# Design review: a minibinder against a GIY-YIG catalytic domain protein

The target was a GIY-YIG catalytic domain-containing protein from Bacillota, possibly a single domain of it.

Target sequence: MSGMNMEIINLLKQNAFYPLINKEIDLPDKQGLYLICINKIEVLPEAMENLTYTYFEGKAVIYLGISGSRGLRKRDYNNHFHGTARVSTLRKSLGVLFGYEKVQSLKDQGTSNFKFITEYEKALTEWMLNNLIMYYYATDEDVENIETELISYFNPPLNLSKNKSEVNKEFRRKLSKLRCTL

Starting binder: MIFDDNMSFPERVQLMKAAFEIAKNSGGADPQQLRRLFDYLFEQLTDFQIERRRSRRSRRERRAAQ

In silico complex, binder last:
């Protein structure tokens, strides 16, 4: 772990955003990276209860994301917490693990893209707002060069494509299939 | 302990938000103290969700055992 990455980890500790009480405008609308965390794994989908977690500030890390020039608030926060599974891999993962029913709009037919039935999208939004904590680091610099190192460090169960850890590998394989099956 | 046993989950959320706003507006709490208060209250909401989930599992297991 490089000294720059440890410095970023320390800055993440200082930047907690709690969707339940903080206002969206309190997030900077800048490039950056973020951790999605939960204080107790028992509220996660049942398939996630037996996984191995890295803890950050006493909370289980379930997802690491980066935000490019379109910003932490408008692009990433809004898509994850107020969008649908169509625009959020995090929502896709959580919803299939909760067993939510998928639907496709007409423009998505013939692809693997989907969202959940509207009632389940609303329930997922409420669950995420009530249970998740976002730690963030905003910067004017490109964050893609450190993403893989931080995914290796945190090993979040919901990061699939850039996660090479043997820990939780079978879960990630199963989750990938669940997301691809219509 | 600000929650009683009869409060629904939405009522608990509203009471937690109100308690946090009162503490924030008190003028005496620093940011670290507010963060600790929120973490404490948030954990109480999490514990309530876990207890409800355990109750549902117990009902499912009793039915499956019949």
């Amino acid at each position: 772990m490089s000294g720059m990455n440890m410095e970023i980890i320390n800055l993440l500790k200082q930047n907690a955003f709690y969707p339940l009480i903080n206002k969206e405008i309190d997030l900077p609308d800048k490039q950056g990276l973020y951790l999605i965390c939960i204080n107790k794994i028992e509220v996660l989908p049942e398939a996630m209860e037996n996984l191995t977690y890295t803890y950050f500030e006493g909370k289980a890390v379930i997802y690491l994301g980066i935000s490019g020039s379109r910003g932490l608030r408008k692009r990433d926060y809004n898509n994850h917490f107020h969008g649908t599974a169509r625009v959020s891999t995090l929502r896709k993962s959580l919803g299939v693990l909760f067993g939510y029913e998928k639907v496709q709009s007409l423009k998505d037919q013939g692809t693997s893209n989907f969202k959940f039935i509207t009632e389940y999208e609303k329930a997922l939004t409420e669950w995420m707002l009530n249970n998740l904590i976002m730690y963030y680091y905003a910067t004017d610099e490109d964050v893609e060069n450190i993403e893989t190192e931080l995914i290796s460090y945190f090993n979040p169960p919901l990061n699939l494509s850039k996660n090479k850890s043997e820990v939780n590998k079978e879960f990630r394989r199963k989750l990938s299939k669940l997301r691809c099956t219509l | 302990m600000i929650f009683d046993d009869n409060m629904s989950f939405p009522e608990r959320v509203q009471l937690m938000k109100a308690a946090f706003e009162i503490a924030k507006n008190s003028g005496g709490a620093d940011p670290q103290q507010l963060r600790r208060l929120f973490d404490y209250l948030f954990e109480q909401l999490t514990d309530f969700q876990i207890e409800r989930r355990r109750s549902r599992r117990s009902r499912r297991e009793r039915r499956a055992a019949q």

All structures and binding outcomes described here were predicted by computation, and none was measured.

## Round 1: Glu43Asn + Asp47Thr

Glu43 and Asp47, on the binder's second helix, both formed salt bridges with target Lys40. When Glu43Asn + Asp47Thr was assessed, the predicted verdict was a large loss, and the starting design was kept.

The variant could not be placed reliably on the target. The starting interface may have depended on its attraction to that lysine, though the effects of the two mutations could not be separated.

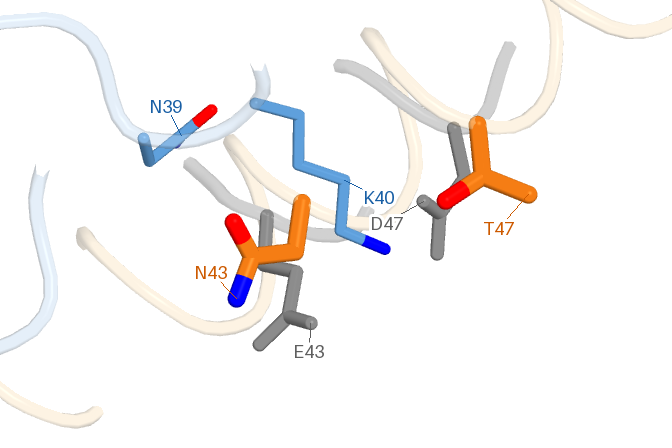
Glu43Asn + Asp47Thr laid onto the earlier pose near target Asn39 and Lys40, with old side chains gray, new ones orange and target residues blue. In every panel, a dashed line is a polar contact in that particular model; the text counts only contacts that most of the models share.

## Round 2: Arg35Ile

Binder Arg35, on helix 2, hydrogen-bonded to the backbone of target Lys13. Arg35Ile was predicted to be a wash and was not kept.

The isoleucine found no lasting contact, which suggested that the hydrogen bond had contributed little.

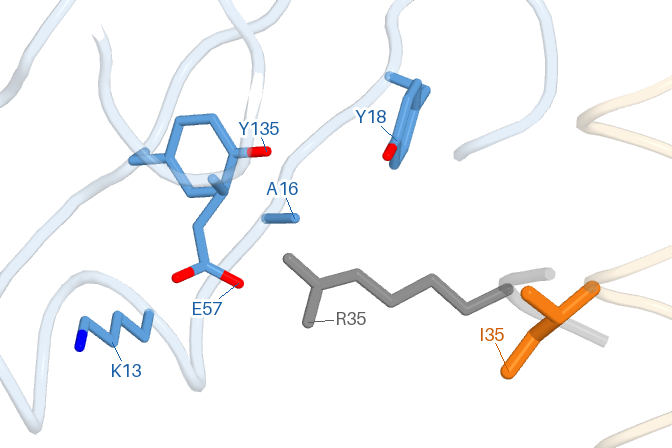
Arg35Ile near target Lys13, Ala16 and Tyr18.

## Round 3: Arg53Gln

Farther along helix 2, binder Arg53 hydrogen-bonded to the backbone of target Glu42 and Leu44 and paired with target Glu49. Arg53Gln left predicted binding neither tighter nor looser than in the best design so far, and was set aside.

The glutamine only grazed target Glu42 and Val43. The lost interactions were probably worth little, as is common where water competes for exposed polar groups.

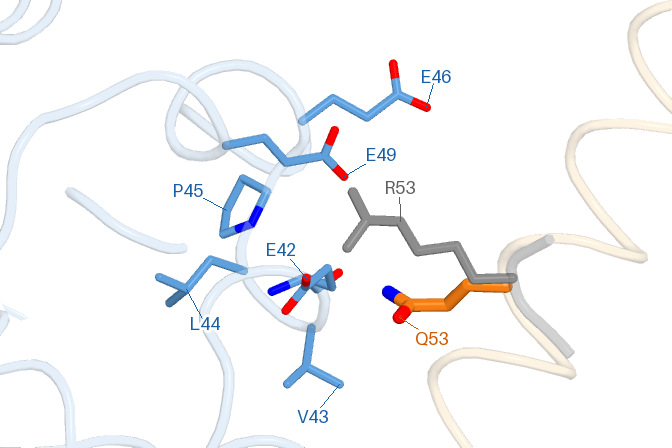
Arg53Gln near target Glu42, Val43, Leu44 and Glu49.

## Round 4: Arg57Glu

One turn later, binder Arg57 also formed a salt bridge with target Glu49. Swapped into the best design so far, Arg57Glu did not appreciably alter predicted binding, so the arginine stayed.

The glutamate had no stable partner. Tolerance of a charge reversal suggested that this end of the helix carried little of the interface.

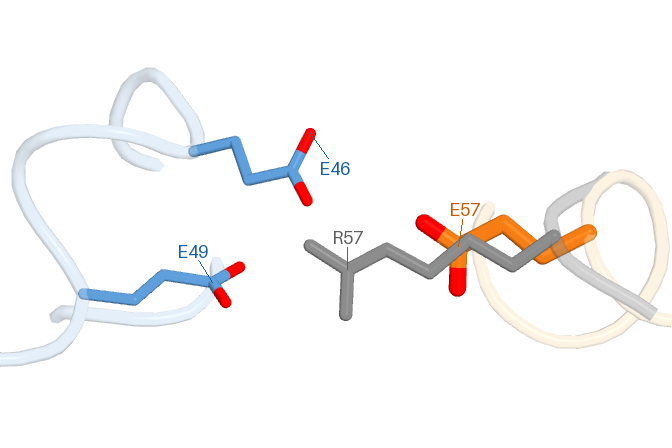
Arg57Glu near target Glu46 and Glu49.

## Round 5: Phe38Val

Binder Phe38, on helix 2, rested against target Tyr18 and Ile21. The computed verdict on Phe38Val was a gain, and the mutation was carried forward.

Valine kept both partners. Binder Phe42 added contacts with target Tyr18 and Leu132, while binder Met16 shifted from target Leu20 to Ile21. The smaller side chain may have let its neighbors settle more closely onto this hydrophobic patch.

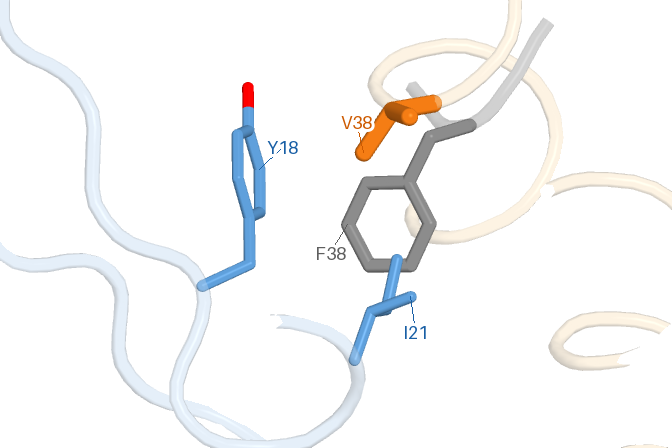
Phe38Val beside target Tyr18 and Ile21.

## Round 6: Phe42Trp

Binder Phe42, on helix 2, sat among target Tyr18, Leu20, Asn39 and the stretch from Asn130 to Ile133. Phe42Trp was predicted to be a major setback and was dropped.

No dependable bound arrangement emerged. The larger indole ring probably did not fit a site that already closely surrounded phenylalanine.

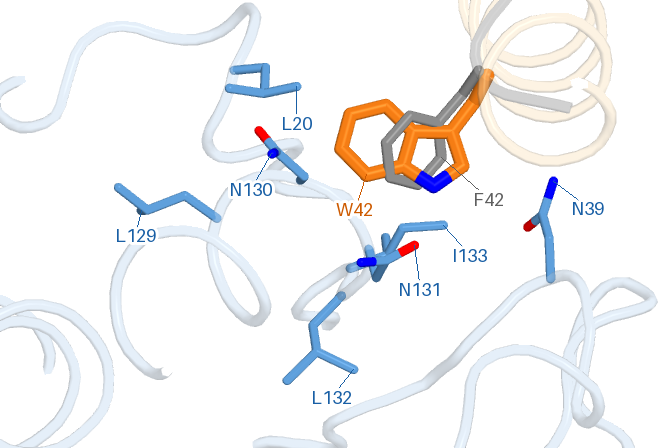
Phe42Trp among target Leu20, Asn39, Asn130, Asn131 and Ile133.

## Round 7: Lys17Arg

Binder Lys17, on helix 1, only brushed target Leu20. Lys17Arg made a tighter predicted binder than the best design so far and was adopted.

The arginine hydrogen-bonded to the backbone of target Leu20. Its longer reach and multiple donor groups probably gave it better access to the carbonyl.

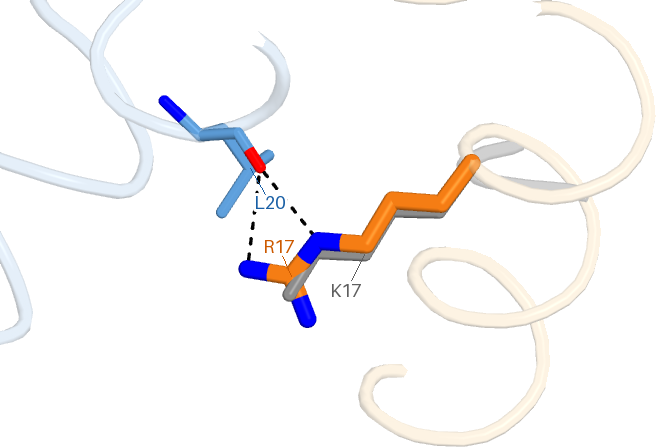
Lys17Arg beside target Leu20.

## Round 8: Phe20Leu + Arg35Gly

Binder Phe20, on helix 1, lay against target Ile21. Binder Arg35 now hydrogen-bonded to the backbone of target Lys13 and Gln14 and leaned on target Ala16 and Tyr18. Introduced into the best design so far, Phe20Leu + Arg35Gly severely impaired predicted binding and was discarded.

The binder's position on the target became uncertain. Leucine offers less surface than phenylalanine, and glycine both removes side-chain contacts and tends to weaken a helix, so either mutation could have contributed.

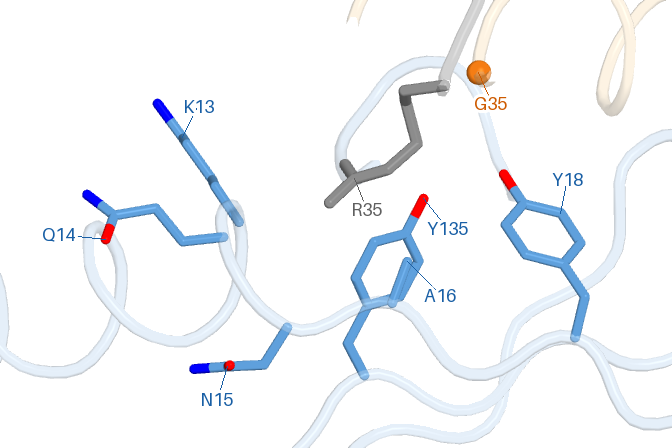
Arg35Gly near target Lys13, Gln14, Ala16 and Tyr18.

## Round 9: Ala29Val + Arg35Ile + Gln49Gly + Arg60Thr

Binder Ala29, in the loop, and Arg60, late in helix 2, had no regular target partner. Binder Arg35 held the contacts just described, and binder Gln49 hydrogen-bonded to target Asn131. Assessed together, the four mutations drew a predicted verdict of a large loss, and none was kept.

There was no trustworthy complex to inspect. Glycine in the middle of helix 2 was a plausible cause, since it removed a hydrogen bond and added flexibility, but it was not tested alone.

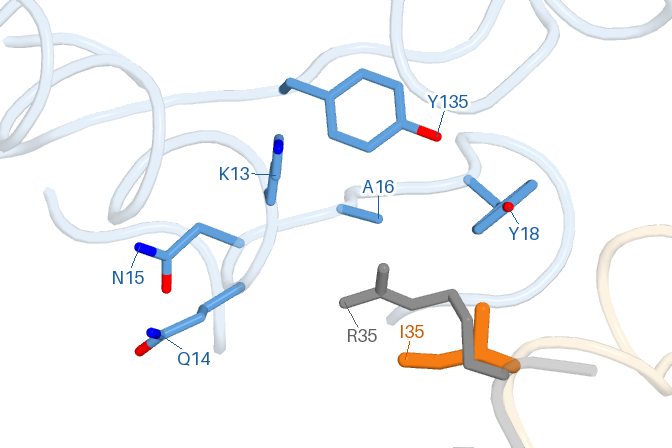
Arg35Ile near target Lys13, Gln14, Ala16 and Tyr18.

## Round 10: Pro31Asn + Glu43Asn

Binder Pro31, early in helix 2, made no consistent target contact. Binder Glu43 still lay against target Lys40, though without its original salt bridge. Pro31Asn + Glu43Asn was predicted to be an improvement, and both mutations were retained.

Binder Asn43 hydrogen-bonded to target Asn39, while binder Asn31 had no stable partner. On helix 1, binder Phe9 moved from target Asn130 to Leu20, binder Met16 reached target Tyr18, and binder Arg17 switched its hydrogen bond to the backbone of target Ile21. Trading an unpaired charge for a hydrogen-bonding amide may have helped, but so may replacing the proline.

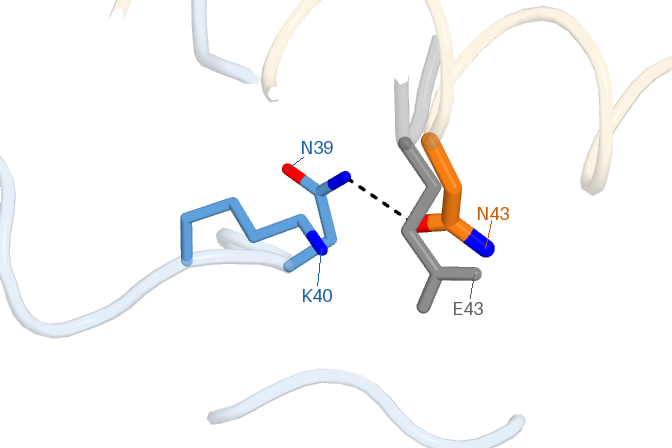
Glu43Asn beside target Asn39 and Lys40.

## Round 11: Arg17His + Val38Leu + Asp39Asn + Phe42Val

Binder Arg17 engaged target Ile21, and binder Val38 touched target Tyr18. Binder Asp39 hydrogen-bonded to that tyrosine and formed a salt bridge with target Lys59, while binder Phe42 nestled among target Tyr18, Leu20, Asn39, Asn131 and Ile133. The four mutations made a far looser predicted binder than the best design so far and were rejected.

The variant had no well-defined binding mode. Shrinking the central aromatic residue and neutralizing the aspartate probably removed both packing and charge pairing, although no single mutation could be blamed.

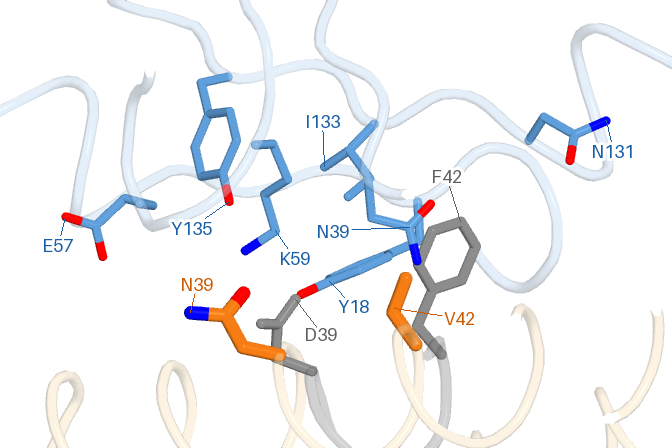
Phe42Val + Asp39Asn laid onto the earlier pose near target Tyr18, Asn39, Lys59 and Ile133.

## Round 12: Met16Ile

Binder Met16, on helix 1, spanned target Tyr18 and Ile21. Placed in the best design so far, Met16Ile impaired predicted binding, so methionine stayed.

Isoleucine reached only target Ile21, and binder Phe20 also lost contact with target Tyr18. Binder Phe9 and Arg17 returned to their earlier partners. The shorter, branched side chain seemed unable to cover the tyrosine as flexible methionine had in this design.

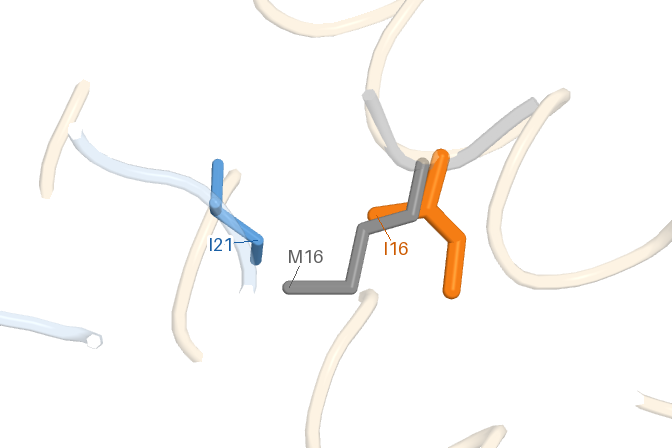
Met16Ile beside target Ile21, with the old binder laid onto the new pose.

## Round 13: Asp47Leu

Binder Asp47 still formed its salt bridge with target Lys40. Asp47Leu was evaluated, and the predicted verdict was a gain. It was carried forward.

Leucine lay against the same lysine. Binder Phe42 gained contacts with target Lys59 and Leu132, and binder Arg54 paired with target Glu42, while binder Phe20 left target Tyr18. Lysine has a long hydrocarbon stem, and covering it may have been worth more than an exposed salt bridge. Leucine also favors a helix more than aspartate does.

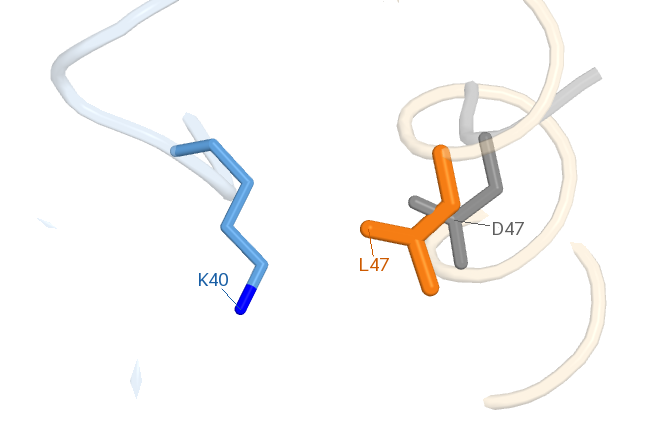
Asp47Leu beside target Lys40.

## Round 14: Ala23Met + Gly28Lys + Arg35Ile + Gln49Arg

Binder Ala23, on helix 1, and Gly28, in the loop, had no persistent target contacts. Binder Arg35 by now only skimmed target Gln14 and Tyr18, and binder Gln49 hydrogen-bonded to target Asn131. The combination was predicted to be an improvement, and all four mutations were kept.

Binder Ile35 settled against target Gln14 and Ala16. Binder Arg49 preserved the hydrogen bond and added contact with target Asn130, while binder Met23 and Lys28 remained unengaged. Binder Glu21 gained a salt bridge with target Lys23 but approached the like-charged target Asp26, and binder Met16 drew away from target Tyr18 and Ile21.

The added packing may explain the gain, but no mutation earned individual credit. Arg35Ile had been neutral alone in round 2 and part of a large loss in round 9.

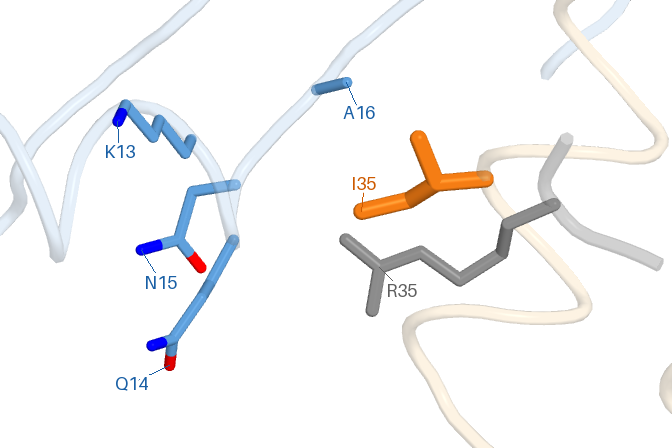
Arg35Ile near target Lys13, Gln14, Asn15 and Ala16.

## Round 15: Leu47Thr

In the updated design, binder Leu47 no longer touched the target consistently. Leu47Thr made predicted binding neither tighter nor looser than in the best design so far, and leucine stayed.

Threonine hydrogen-bonded to target Lys40, while binder Thr46 lost its contact with that lysine, perhaps an even trade. The variant contained binder Asn43 and Thr47, the pair that had fared so poorly in round 1, so that loss apparently depended on the surrounding design.

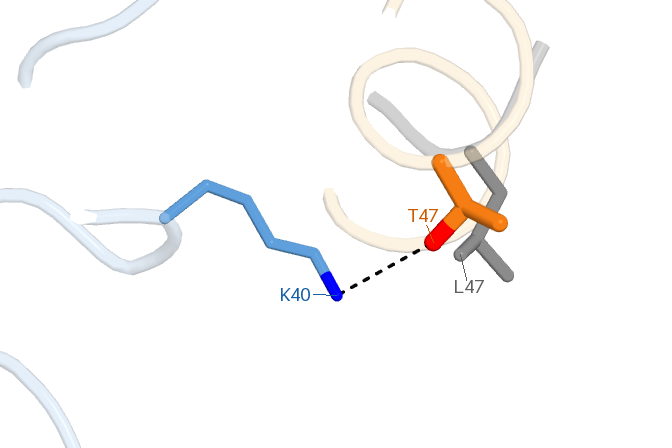
Leu47Thr beside target Lys40.

## Round 16: Met16Ile

Binder Met16 now made only glancing contact with target Ile21. Swapped into the best design so far, Met16Ile left predicted binding essentially unchanged and was not adopted.

Isoleucine rested on target Ile21, which binder Phe42 also reached. Unlike in round 12, methionine had no contact with target Tyr18 to lose, which may be why the same mutation now cost nothing.

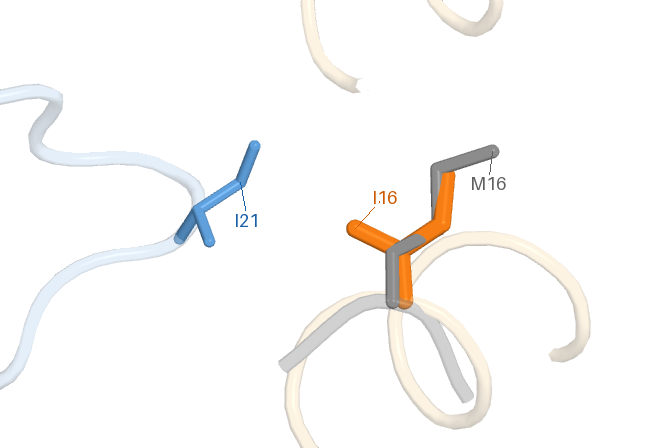
Met16Ile beside target Ile21.

## The final design and what the predictions favored

The best design overall came from round 14 and was predicted to bind far better than the start, with a confidently modelled interface. It carried Lys17Arg + Ala23Met + Gly28Lys + Pro31Asn + Arg35Ile + Phe38Val + Glu43Asn + Asp47Leu + Gln49Arg.

Final binder: MIFDDNMSFPERVQLMRAAFEIMKNSGKADNQQLIRLVDYLFNQLTLFRIERRRSRRSRRERRAAQ

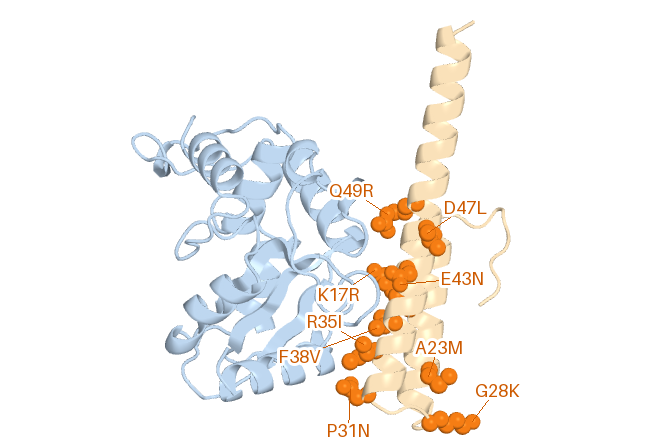
The final complex, with the target pale blue, the binder pale orange and side chains that differ from the start as orange spheres.

The predictions favored well-fitted hydrophobic side chains over target Tyr18, Leu20, Ile21 and Ile133. Binder Phe42 was central, and compact valine did better than phenylalanine at binder position 38. Binder Val13, Phe20 and Leu45 completed this surface. At binder position 16, methionine beat isoleucine only in the design where it reached target Tyr18.

Around that core, the predictions favored arginine at binder position 17 to reach the target backbone. The final design also used binder Asp39 against target Tyr18 and Lys59, binder Asn43 and Thr46 to hydrogen-bond with target Asn39, binder Ile35 against target Gln14 and Ala16, and binder Arg49 against target Asn130 and Asn131, though their individual benefits were not established.

Peripheral salt bridges appeared less valuable. Those from binder Arg53 and Arg57 were each dispensable, and at binder position 47 an uncharged residue suited the later designs, with leucine beating aspartate and threonine matching leucine.

The predictions argued most directly against enlarging binder Phe42 to tryptophan. Less certainly, because these mutations came in groups, they argued against shrinking binder Phe20 or Phe42, neutralizing binder Asp39, and placing glycine within helix 2.